User: The target is a carrier domain-containing protein from Bacillales: MEIENKLKTIFHNMGIYIDQEDYTEELELESLQFVALIIAIEKEFMVRINDDILEVKELANFKDYVKLVESLYE
The starting binder is a nanobody: QVKLQESGGGLVQPGESLTLSCAVSVRVSNRVLLGWYRQAPGKQREMVASIYGKSIRFYLDSVKGRFTVSRDNTKNTVKLQMNSLKPEDTAIYYCNAVFPTDEGLIQYWGQGTQVTVSS

Modelled complex:
Amino acid sequence: MEIENKLKTIFHNMGIYIDQEDYTEELELESLQFVALIIAIEKEFMVRINDDILEVKELANFKDYVKLVESLYE
Amino acid sequence: QVKLQESGGGLVQPGESLTLSCAVSVRVSNRVLLGWYRQAPGKQREMVASIYGKSIRFYLDSVKGRFTVSRDNTKNTVKLQMNSLKPEDTAIYYCNAVFPTDEGLIQYWGQGTQVTVSS
């Protein structure tokens, strides 16, 4: 819930509007948008998203980003 | 000051190959987005390929299957292997590096290297 809401705010600040029914819809992020998103996530959640994580995870939709952040708190 | 220096451009015949290389004057970690852009006369600059960490983020549709982007962080380089070159690939090719900072992203550009494919 808190992770989800914070992520929505990050996406909205980038001009990407996320509704509940959009959670599994494919996101078409440009390369610069993707990097900006990763950096914003790291700052918001005070985590480091290393490239080993990015190599194995498919980040295709909003739900994937929620799962990514959840996995960093385990 | 971060400096990017391209090499490997030149004049070739259709169907031939070229390898572009770009040396970055500072350490390039996997947190740096590296890429190649090109600009033909009278056209806007367009992204050709980009790579973040070990993940390829973009290939322009017209170069998919012919061009390959790669990076070597130990040498602070990014390369573009260009196979099966066509006259429409004629352009100035620019290396691009995007570094994260506390306040956002900072982009650096190379001076460009000319690739000419004769018609």
């Amino acid at each position: 819930m808190e992770i989800e809401n914070k992520l929505k705010t990050i996406f909205h600040n980038m001009g990407i509007y996320i509704d509940q029914e959009d959670y599994t819809e494919e996101l078409e992020l440009e390369s610069l948008q993707f990097v900006a998103l990763i950096i914003a996530i790291e700052k918001e959640f005070m985590v480091r998203i290393n490239d080993d994580i990015l190599e194995v995870k498919e980040l295709a939709n909003f739900k994937d980003y929620v799962k990514l952040v959840e996995s960093l708190y385990e | 000051q971060v400096k990017l220096q391209e090499s490997g451009g030149g004049l070739v015949q259709p169907g031939e190959s070229l390898t572009l290389s770009c040396a970055v004057s500072v350490r390039v970690s996997n947190r740096v987005l590296l890429g190649w852009y090109r600009q033909a006369p009278g056209k806007q600059r367009e992204m050709v390929a980009s790579i973040y960490g070990k993940s390829i983020r973009f290939y322009l549709d017209s170069v998919k299957g012919r061009f390959t982007v790669s990076r070597d962080n130990t040498k602070n380089t990014v390369k573009l292997q260009m196979n099966s070159l066509k006259p429409e690939d004629t352009a100035i090719y620019y290396c691009n590096a995007v570094f994260p900072t506390d306040e956002g992203l900072i982009q650096y550009w190379g001076q460009g290297t000319q690739v000419t494919v004769s018609s």
Where do they meet?

Model: The nanobody covers a largely hydrophobic helical patch of the target, including L32, F34, V35, A36, I39 and L54, bordered by charged residues such as E42, K43, R48, D51 and E55. Numbering runs sequentially along each chain, not by an antibody scheme. Nothing here is measured in a lab: the structures are computed, and each effect is judged by how a prediction rates the interface.

User: The first step is R31→W in the binder's CDR1. What happens?

Model: R31 forms a salt bridge with target E42, while lying near the like charge of target R48. With tryptophan, the predicted effect is large and negative. The variant has no reliable pose, so its contacts cannot be read. Losing the charge pair probably costs more than is gained by easing any repulsion. The starting design remains the current lead.

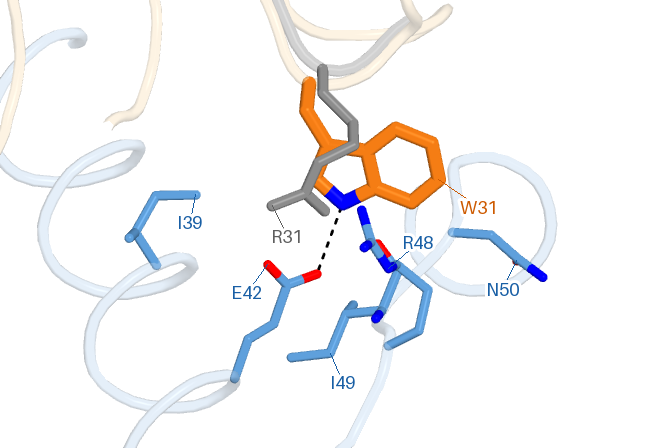
R31→W near target E42, R48 and I49, with the old side chain gray, the new one orange and target residues blue. These views use one predicted model apiece and draw its polar contacts as dashes; some don't hold up in repeat predictions, and the text doesn't count them.

User: What about L33→F, also in CDR1?

Model: L33 rests against target S31, L32 and V35. The predicted effect is negative, and the substitution is dropped. Again the binder cannot be placed with confidence. Phenylalanine is hydrophobic too, so its larger, rigid ring may simply not fit the space.

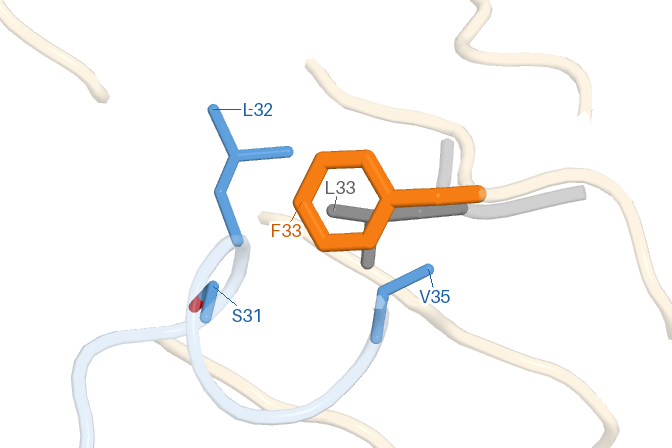
L33→F beside target S31, L32 and V35.

User: And T101→W in CDR3?

Model: T101 only grazes target K43. The predicted effect is neutral, so the current lead stands. The tryptophan finds no lasting partner, and the backbone hydrogen bond from binder D102 to K43 disappears without evident cost. Extra bulk seems to offer little here.

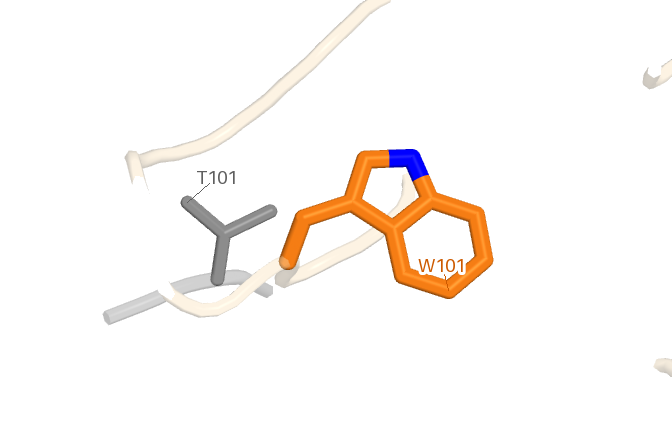
T101→W, with no target residue close enough to draw.

User: How does Y52→R in CDR2 fare?

Model: Y52 lies against target F34, V35 and L54. Replacing it has a large negative predicted effect, and tyrosine stays. No dependable pose emerges, but a plausible reason is that arginine removes a ring from a hydrophobic patch and brings a charge that is costly to bury.

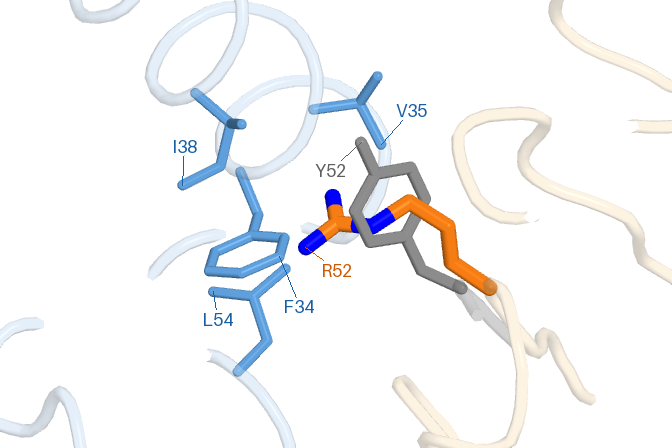
Y52→R, with the variant laid onto the earlier design's pose, near target F34, V35, I38 and L54.

User: What does I56→R do in the same loop?

Model: I56 has no consistent contact with the target. Here the predicted effect is large and positive, and the variant becomes the current lead. R56 lies against target F34 and hydrogen bonds to the backbone of target L54 and K57. Its long stem can cover a nonpolar surface while its tip donates to backbone carbonyls, which likely explains the fit.

The surroundings shift too. Binder S55 gains a hydrogen bond to target E55, and binder F58 meets target E30 and S31. Meanwhile binder M47 and S50 let go of S31, and binder R57 leaves F34. Some of the gain may come from this rearrangement.

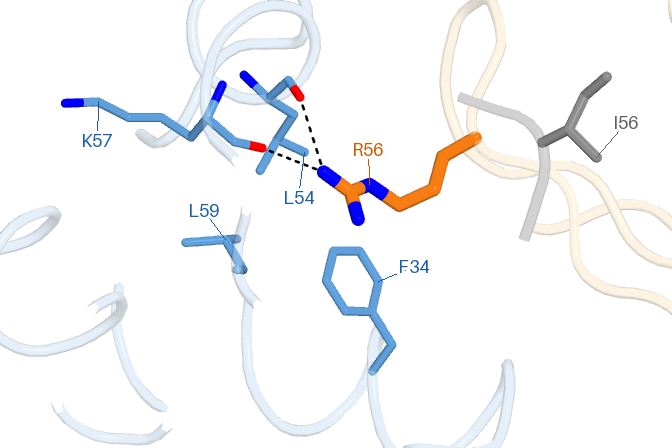
I56→R among target F34, L54, K57 and L59.

User: With R56 in place, what about R31→N?

Model: R31 still pairs with target E42. Asparagine has a negative predicted effect and is not kept. It makes no persistent contact, presumably because it is too short and uncharged to replace the salt bridge. Elsewhere, binder K54 moves from target E55 to D51, and binder L105 loses target V35.

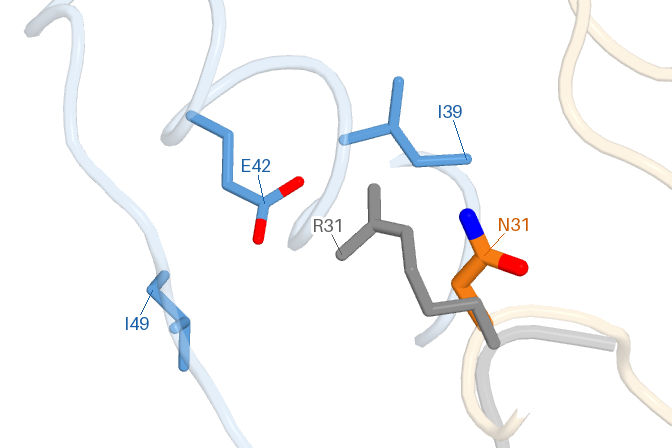
R31→N near target I39, E42 and I49.

User: What comes of Y52→F?

Model: This removes just the hydroxyl from the ring that touches target F34, V35 and L54. The predicted effect is negligible, and the current lead keeps Y52. Phenylalanine touches the same residues, suggesting that the ring does the work.

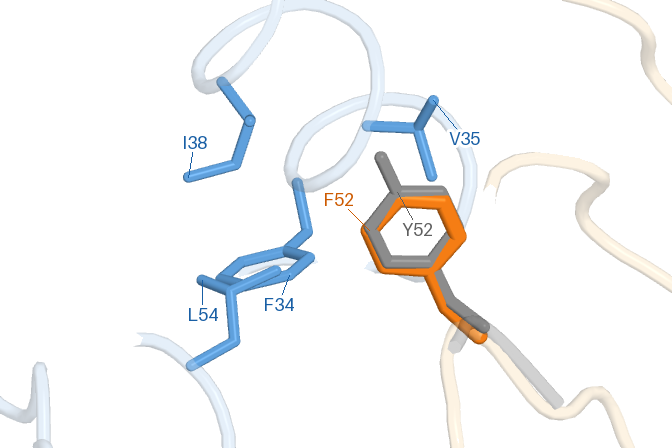
Y52→F beside target F34, V35, I38 and L54.

User: And its neighbor, G53→L?

Model: G53, which has no side chain, only brushes target D51. The predicted effect is positive, so L53 joins R56 in the current lead. The leucine nestles against target D51, L54 and E55, apparently filling space that glycine leaves empty.

Binder R31 also gains a salt bridge to D51 and a hydrogen bond to the backbone of target I49, and the backbone of binder K54 bonds to E55. Binder Y52 gives up L54, and binder D102 loses its bond to K43. The benefit may therefore be partly indirect, through a better seated R31.

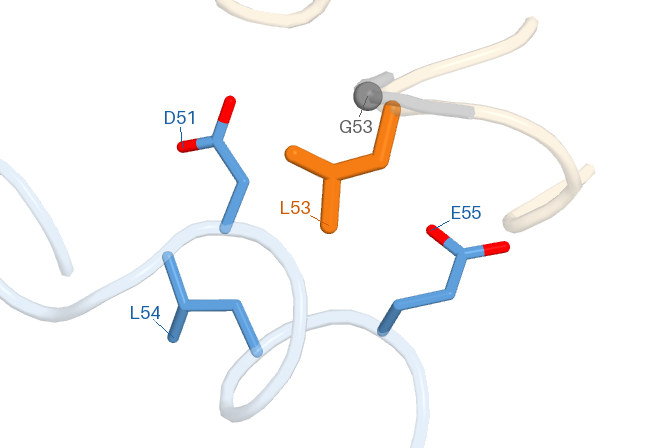
G53→L beside target D51, L54 and E55.

User: What if R31→K is made on that design?

Model: R31 now forms salt bridges with target E42 and D51, bonds to the I49 backbone and leans against R48 despite their shared charge. For lysine the predicted effect is negative, so arginine stays. K31 keeps the salt bridges and binder D102 regains its bond to K43, but the I49 bond and the packing against R48 are gone. Charge alone seems insufficient: arginine's flat, branched tip can engage more partners at once.

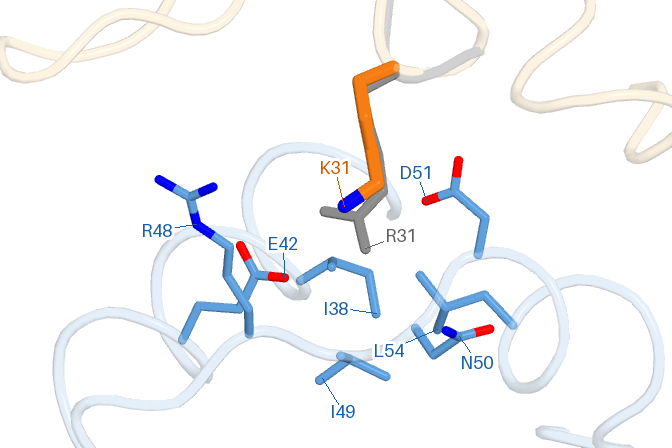
R31→K among target E42, R48, I49 and D51.

User: How does Y52→F behave now that L53 is next to it?

Model: In this setting Y52 touches target F34 and V35. The predicted effect is again neutral, and the current lead is unchanged. F52 preserves those contacts, though binder L105 slips off target I39. The hydroxyl looks dispensable in either background.

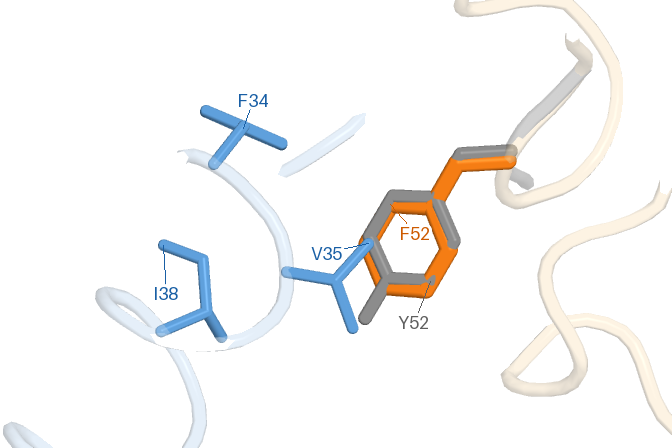
Y52→F near target F34, V35 and I38.

User: What about N30→L in CDR1?

Model: N30 hydrogen bonds to target D51 in the starting design, but only skims it in the current lead. The substitution has no appreciable predicted effect and is not carried forward. Leucine skims D51 as well, while binder L105 loses target V35. Position 30 appears too peripheral for this change of polarity to matter.

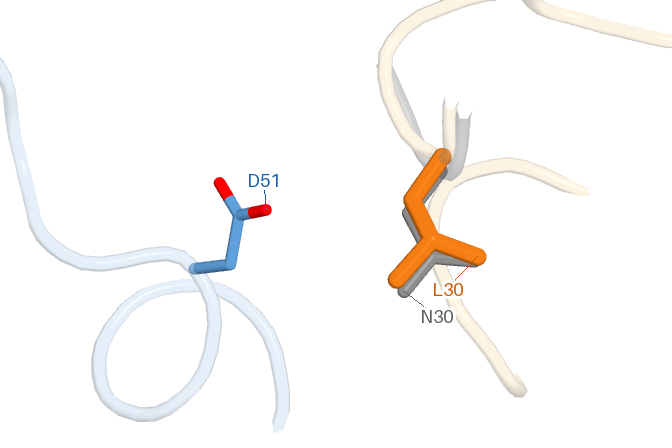
N30→L near target D51.

User: And R31→L?

Model: This replaces the arginine engaging target E42, D51, R48 and I49. A large negative predicted effect follows, and R31 is retained. Leucine holds no stable contact, as might be expected of a short nonpolar side chain facing acids. CDR2 shifts as well: binder L53 loses target L54 and E55, the backbone bond of binder K54 moves from E55 to D51, binder S55 bonds to D51, and binder Y52 regains L54. R31 may thus help position the neighboring loop.

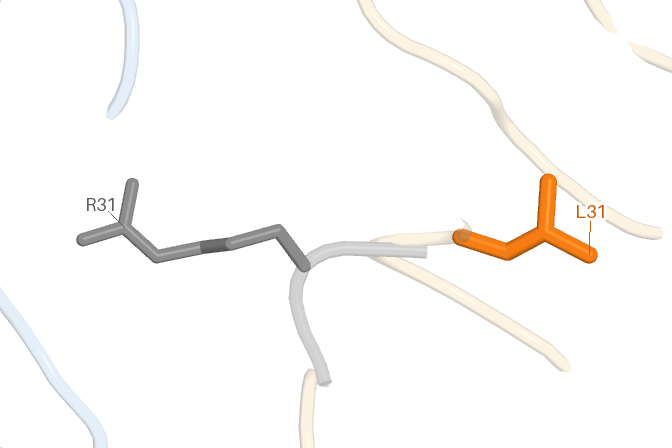
R31→L, with the old binder laid onto the new pose and no target residue close enough to draw.

User: What does L53→I change?

Model: L53 sits against target D51, L54 and E55. The predicted effect is neither positive nor negative, so leucine remains. Isoleucine reaches the same residues, and binder N30 recovers a hydrogen bond to D51. The spot seems to accept aliphatic bulk with either branching pattern.

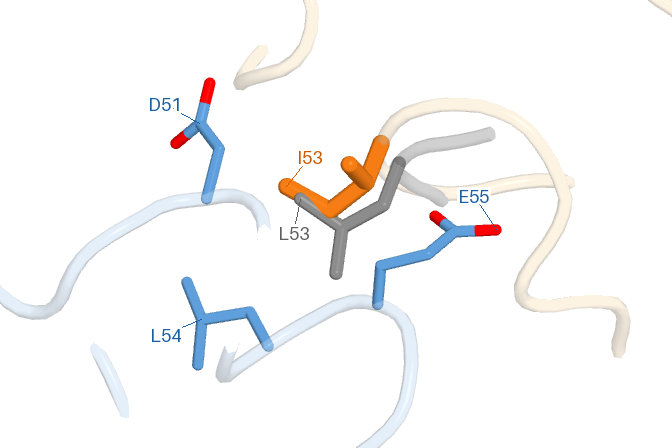
L53→I beside target D51, L54 and E55.

User: How about R31→Y?

Model: The starting point is again arginine's network with target E42, D51, R48 and I49. The predicted effect of tyrosine is strongly negative, leaving the current lead as it is. Y31 touches R48 and hydrogen bonds to it, but the salt bridges and the I49 bond vanish. Binder L53 loses E55, binder K54 and S55 lose their backbone bonds to it, and K54 bonds to D51 instead. Satisfying R48 apparently cannot make up for abandoning the acids.

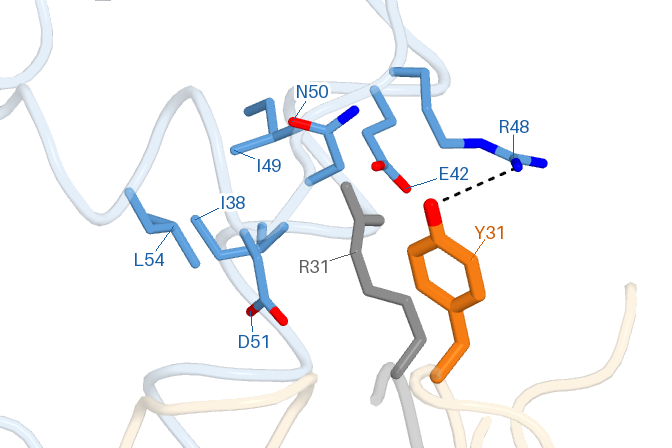
R31→Y among target E42, R48, I49 and D51.

User: What happens with L105→V in CDR3?

Model: L105 covers target V35, A36 and I39. The predicted effect is neutral, and the substitution is not adopted. The shorter valine makes only glancing contact with target L32, V35 and I39, and binder L33 loses L32. The contacts do not explain why this thinner packing costs nothing evident.

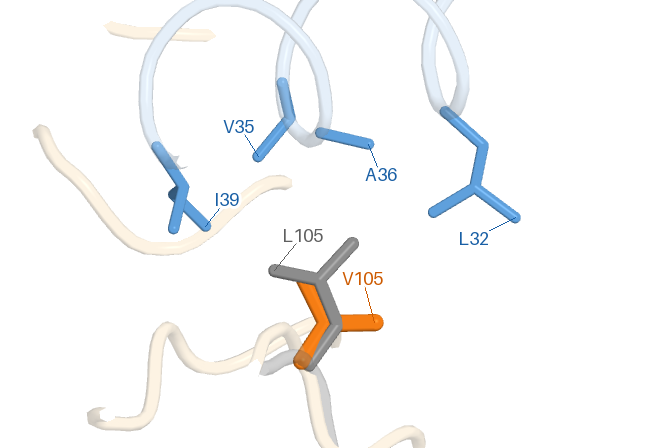
L105→V near target L32, V35, A36 and I39.

User: And D102→N?

Model: D102 is at the edge of contact with target K43. Removing its charge has essentially no predicted effect, so aspartate stays. Asparagine is just as loosely associated with K43, which suggests that the nearby opposite charges contribute little.

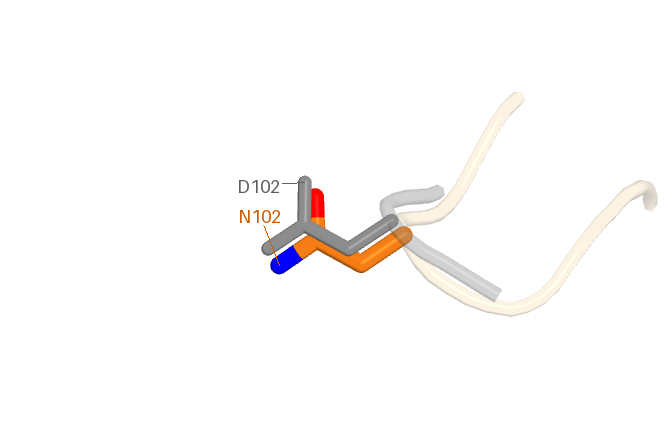
D102→N, with no target residue close enough to draw.

User: Which design comes out best overall?

Model: The one carrying I56→R and G53→L. Its predicted interface is confident and a large improvement on the start, although whether it really binds is unknown.
Its sequence is: QVKLQESGGGLVQPGESLTLSCAVSVRVSNRVLLGWYRQAPGKQREMVASIYLKSRRFYLDSVKGRFTVSRDNTKNTVKLQMNSLKPEDTAIYYCNAVFPTDEGLIQYWGQGTQVTVSS

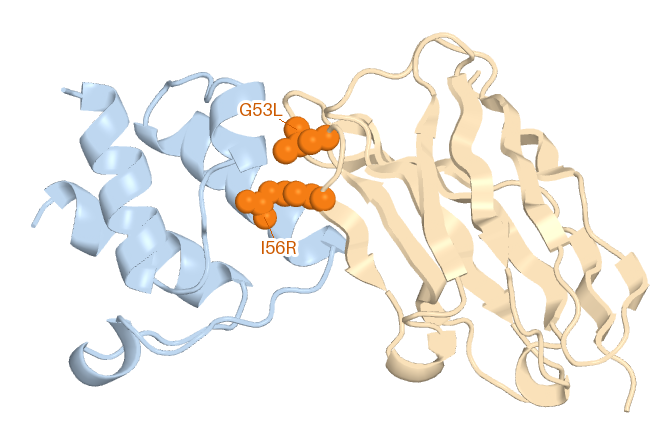
The whole final complex, with the target pale blue, the binder pale orange and the side chains that differ from the start as orange spheres.

User: So what does this target want from a binder?

Model: The predictions favor a hydrophobic center with well-placed arginines around it. Binder position 31 prefers arginine, reaching target E42, D51 and the I49 backbone. Arginine also suits position 56, lying on target F34 and bonding to the backbone of target L54 and K57. Position 52 favors tyrosine or phenylalanine against target F34 and V35, position 53 leucine or isoleucine against target D51, L54 and E55, and position 33 leucine against target S31, L32 and V35.

Binder K54 and S55 hold target E55, while binder F58, V98 and P100 add packing, though none of these is varied. Positions 30, 101, 102 and 105 tolerate the substitutions tried, without gain. The predictions argue against replacing R31, even with lysine, enlarging L33 to phenylalanine, putting arginine at 52, or returning to glycine at 53 or isoleucine at 56.